User: The target is a homeodomain-like domain-containing protein from Geodermatophilaceae.

Target sequence: MSGPAVGEHGDPLGADTVWTRDQLTVALLMLFGLARRGGPDTAAAAAELGVSRRTVQRWLRPRADDRAPISSAHAAQVRALAGLDEQVRRDEQRTADYAQDALARIALPKGRGVLPAWREQQWLDQHLVTITELDHGVRQAALTRVTSRSRERGQPNSGTVVGFCVVATRFHAQLLVHELLTQMGPWRIRGRAVAPKQGSTRTWLPGAPDVDLNELAVAHGLR

Starting minibinder sequence: MSARERLVEEISSLLRAFLRAVGAASSSSSSGGSSASERLERAFRDNLQYLLEEFIDEELRERR

All structures and outcomes here come from computational prediction, and none has been measured in an experiment.

What does the replacement E10Q do to the binder?

Reply: It lowers predicted affinity. E10, in the binder's first helix, rests against V146 in a target loop. Glutamine keeps that contact and adds a hydrogen bond to the target's Q126, so the contacts don't explain the loss. The starting design remains the template.

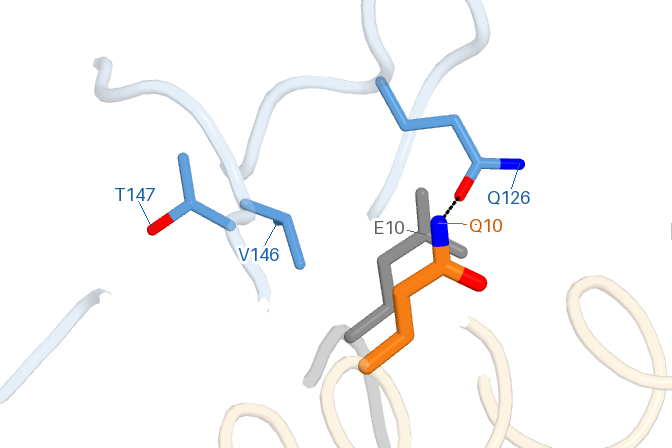
E10Q beside target residues Q126, V146 and T147, with the old side chain in gray, the new one in orange and the target's residues in blue. Here and below, any dashes link polar atoms that lie close in one sampled model; the text counts only contacts that most of the models share.

User: What about L14F, one turn along that helix?

Reply: This variant is predicted to bind much more weakly. L14 lies against F164 on a target strand, and with phenylalanine there, no reliable bound arrangement emerges. Both side chains are hydrophobic, so the likely trouble is shape: a rigid ring may not fit where leucine does. L14 stays.

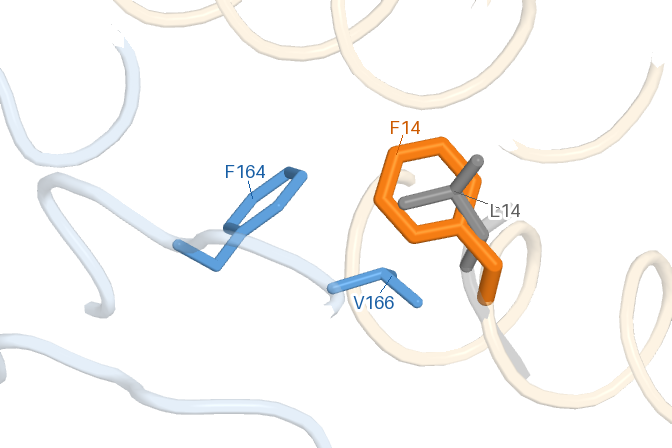
L14F with the target's F164 and V166.

User: And Y50W, in the second helix?

Reply: It is a poorer predicted binder, so it is set aside. Y50 lies against the target's V166, V167 and R223, and hydrogen-bonds to the backbone of A168. Tryptophan touches V166, A168 and R223, but loses V167 and the hydrogen bond. The larger ring system seems to sit less well along this strand.

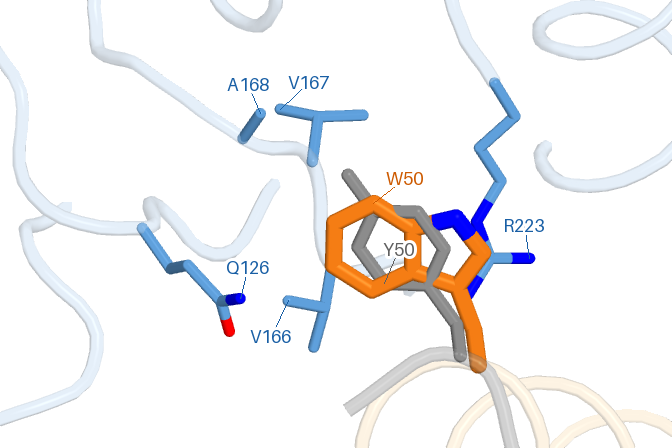
Y50W with the target's Q126, V166, V167, A168 and R223.

User: How does A21E+F44D fare?

Reply: Predicted affinity is far lower, and the template is unchanged. The binder's A21 sits against the target's V161, while its F44 only grazes the target's F164. The variant has no dependable pose. Each replacement puts a negative charge near nonpolar surface, and losing F44 might also loosen the binder's own core, but their effects can't be separated.

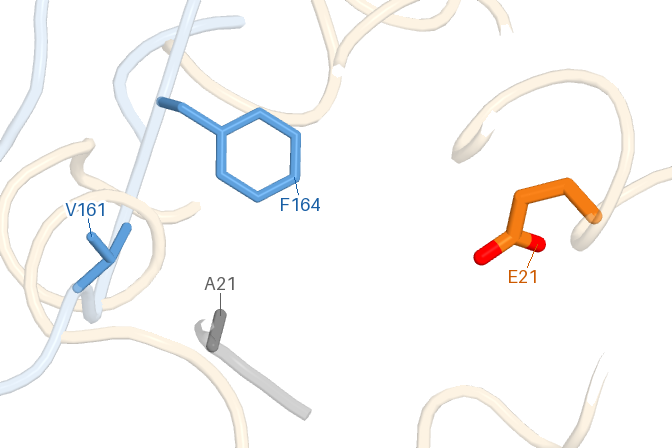
A21E near the target's V161 and F164, with the variant laid onto the earlier design's pose.

User: What happens with Y50H?

Reply: The binder is predicted to bind more weakly. Histidine keeps tyrosine's contacts with the target's V166 and R223 and forms a hydrogen bond to Q126, but it no longer reaches V167 or A168. A smaller, more polar ring probably covers this patch less well. The template keeps Y50.

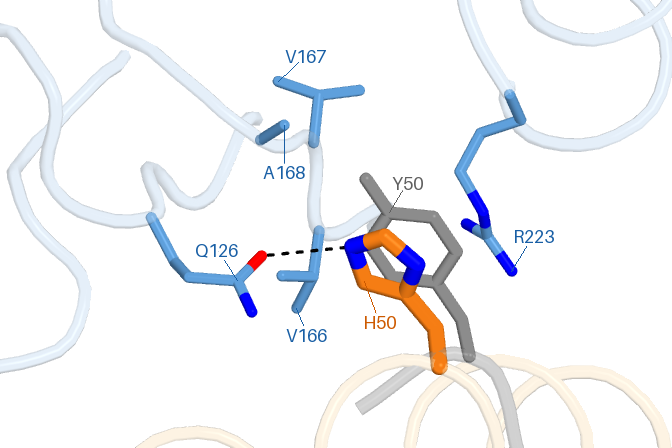
Y50H with the target's Q126, V166, V167, A168 and R223.

User: What does N47E do?

Reply: It makes a far poorer predicted binder and is dropped. N47, in the second helix, hydrogen-bonds to the backbone of the target's F164 and V166 and to R223, while nestling against C165 and V166. With glutamate, the complex can't be modelled with confidence. An asparagine amide both donates and accepts hydrogen bonds, which suits the exposed edge of a strand. Glutamate is longer and can only accept, which plausibly breaks the pairing.

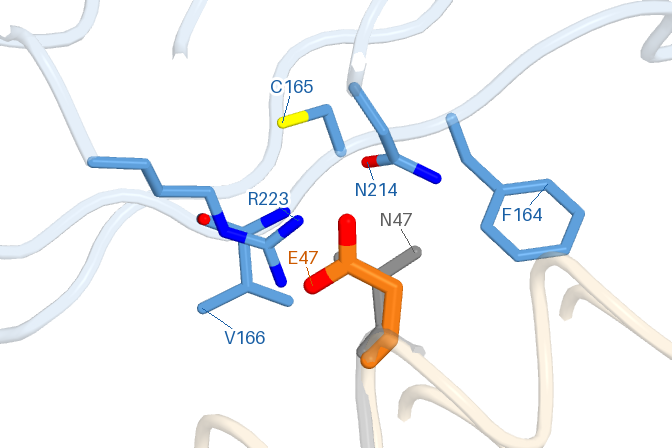
N47E near the target's F164, C165, V166, N214 and R223, with the variant laid onto the earlier design's pose.

User: And R20L, back in the first helix?

Reply: Predicted affinity is lower. Arginine and leucine both lean on the target's V161, so the contacts offer no clear reason. Making this side chain more hydrophobic brings no benefit, and R20 is retained.

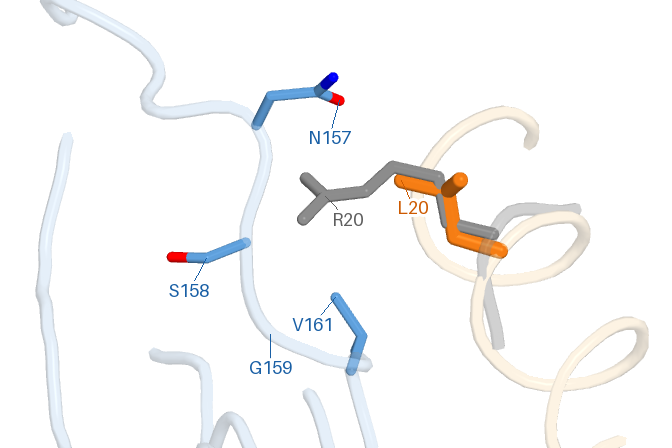
R20L with the target's N157, S158, G159 and V161.

User: What comes of E10N+Y50F?

Reply: This variant is a better predicted binder and becomes the template. N10 keeps the contact with the target's V146 and adds a hydrogen bond to Q126. F50 gives up tyrosine's hydrogen bond to the A168 backbone, yet lies against V166, V167, A168 and R223. A six-membered ring thus appears to suit the patch even without a hydroxyl. Neither replacement can be credited alone, and E10Q made the same bond to Q126 without benefit.

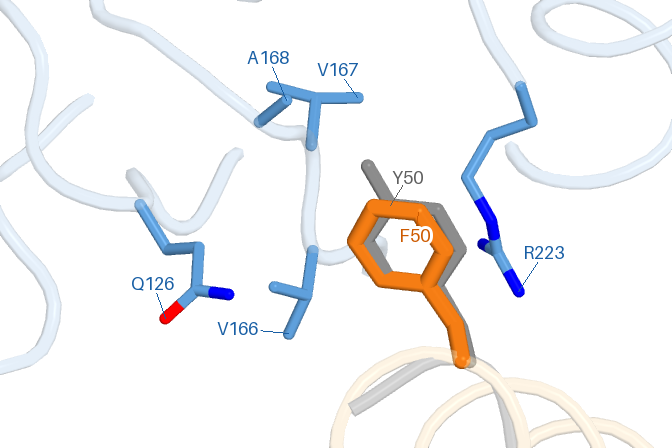
Y50F, from E10N+Y50F, with the target's Q126, V166, V167, A168 and R223.

User: On that template, what does N10W do?

Reply: It is predicted to bind far more weakly. Where N10 bonded to the target's Q126 and touched V146, tryptophan leaves the binder without a trustworthy pose. Its bulk may be too much for the space beside these loop residues. N10 stays.

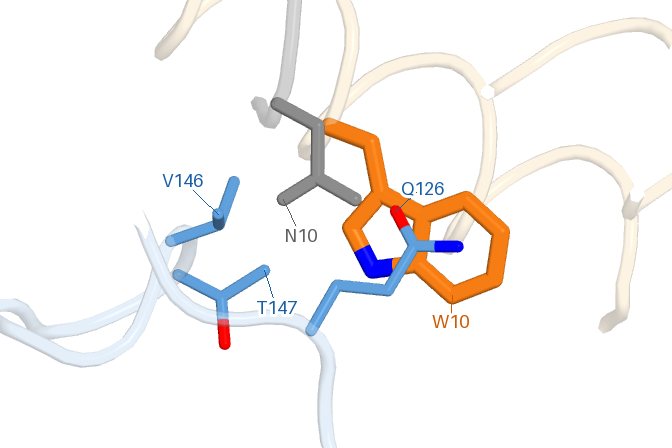
N10W with the target's Q126, V146 and T147.

User: How about A43D, in the second helix?

Reply: Predicted affinity is higher, and D43 joins the template. Alanine touched only the target's F164. Aspartate keeps that contact and adds a hydrogen bond to N214 in a target helix. It also comes close to the target's D212, a like charge, but the new bond seems to outweigh any repulsion.

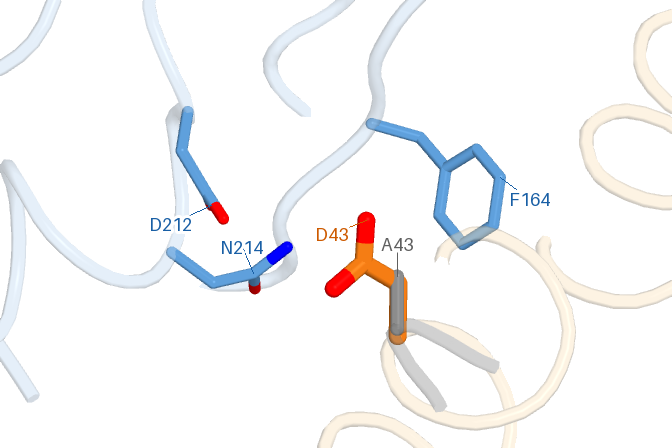
A43D with the target's F164, D212 and N214.

User: What is the effect of F18H?

Reply: The result is a much poorer predicted binder, so F18 is kept. In the first helix, histidine touches the target's F164 just as phenylalanine did. Elsewhere, the binder's R39 gains a contact with the target's D212, and its N47 a hydrogen bond to the F164 backbone. These changes don't account for the drop. One possibility is that a polar ring is costly in a hydrophobic spot that also supports the binder's fold.

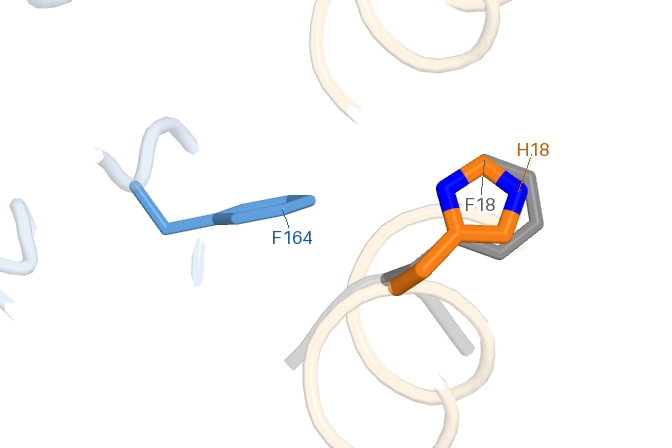
F18H with the target's F164.

User: And A17F, next door?

Reply: This variant is predicted to bind more tightly and becomes the template. Alanine reached only the target's F164, whereas phenylalanine spreads across L128, T130, V161 and F164 on the face of the sheet. The binder's L14 also gains a contact with V166, and its L40 meets V161 and F164.

In exchange, the binder's R20 loses its hold on the target's G159 backbone and V161, and its A24 leaves T160. Covering the largely nonpolar sheet is apparently worth more than those peripheral contacts.

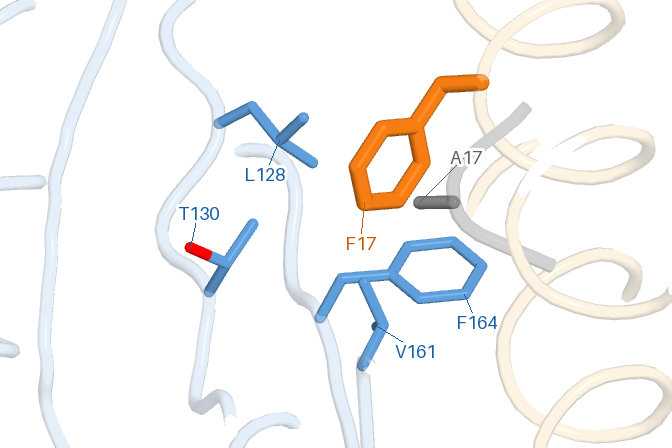
A17F with the target's L128, T130, V161 and F164.

User: What does N10L change?

Reply: Predicted affinity is about the same, and the template keeps N10. Leucine trades asparagine's hydrogen bond to the target's Q126 for a simple contact and still touches V146. Meanwhile the binder's E54 picks up a hydrogen bond to Q126, and its L51 meets V166. Position 10 therefore seems not to need a hydrogen bond of its own, and compact size may matter more.

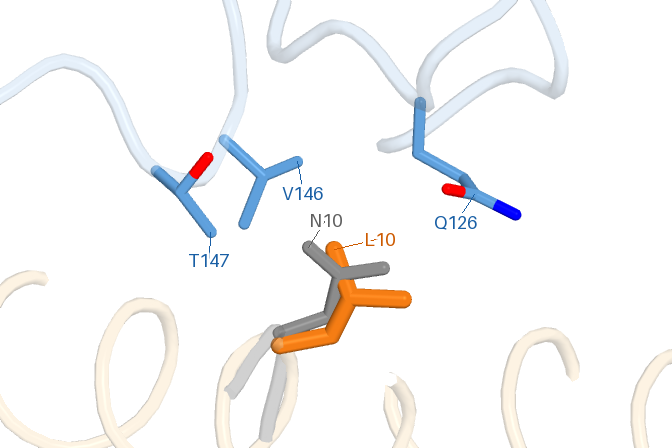
N10L with the target's Q126, V146 and T147.

User: What does N47E do on the current template?

Reply: Again, predicted affinity is far lower. Here N47 hydrogen-bonds to the target's N214 as well as to R223 and the backbone of F164 and V166, and it touches F164, C165 and V166. Glutamate once more yields no credible complex. The same result on both templates suggests that this site needs the short, neutral amide, even with a positive arginine nearby. N47 stays.

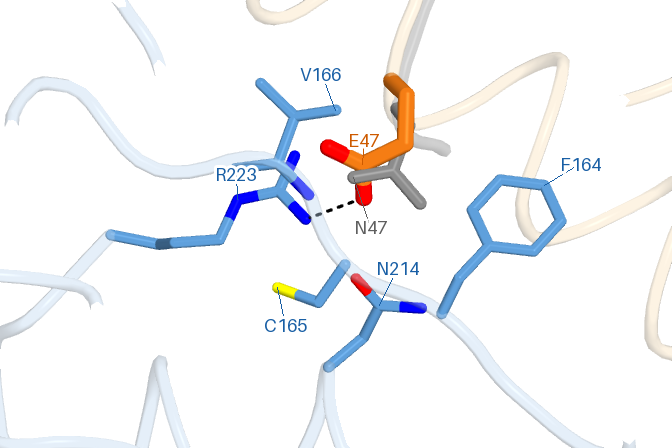
N47E with the target's F164, C165, V166, N214 and R223.

User: And F50L?

Reply: It is predicted to bind much more weakly and is not carried forward. F50 covers the target's V166, V167, A168 and R223, but leucine reaches only R223.

The first helix seems to shift too. The binder's N10 loses its bond to Q126, L14 leaves V166, and F17 leaves F164, while R20 regains G159 and V161 and A24 returns to T160. Hydrophobicity alone looks insufficient at position 50, where a flat ring may help seat the whole binder.

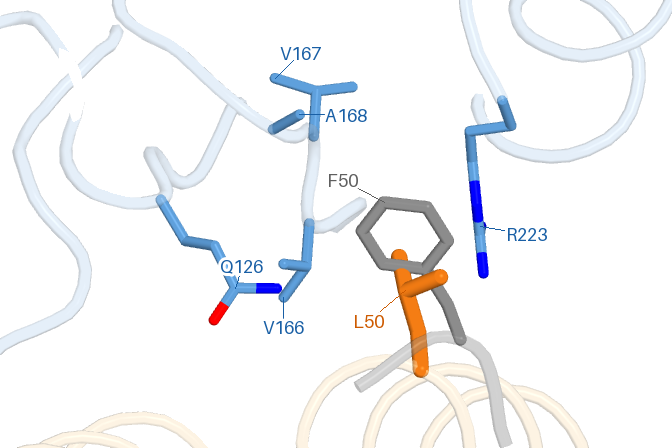
F50L with the target's Q126, V166, V167, A168 and R223.

User: Which design is best overall?

Reply: The template carrying E10N+A17F+A43D+Y50F. It is a far better predicted binder than the starting design, and its interface is modelled with confidence.

Final sequence: MSARERLVENISSLLRFFLRAVGAASSSSSSGGSSASERLERDFRDNLQFLLEEFIDEELRERR

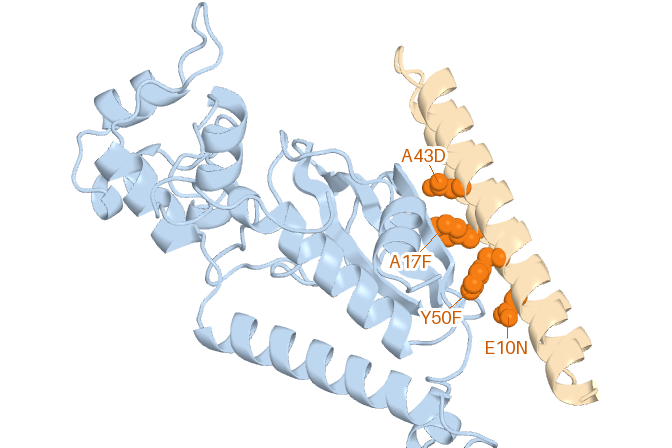
The whole final complex, with the target in pale blue, the binder in pale orange and the side chains that differ from the start as orange spheres.

User: What does this target want from a binder?

Reply: The predictions favor nonpolar cover for the target's sheet around V161, F164 and V166. The binder supplies it with a phenyl ring at 17, leucines at 14 and 40, and a small alanine at 21. Phenylalanine is also favored over histidine at 18, though it makes no clear target contact in the final model. Position 50 does best with a six-membered aromatic ring across the target's V166 to A168 and R223, with phenylalanine in the best design.

Along the strand edge, the predictions favor precise polar contacts. The binder's N47 pairs with the backbone of F164 and V166, and its D43 bonds to the F164 backbone and N214. Nearby, its R39 forms a salt bridge with the target's D210, though no variant tests this. Beside the target's Q126 and V146, position 10 accepts a compact asparagine or leucine.

The predictions disfavor glutamate at 47, tryptophan or glutamine at 10, phenylalanine at 14, leucine at 20, and tryptophan, histidine or leucine at 50. They also disfavor placing acidic side chains at 21 and 44 together.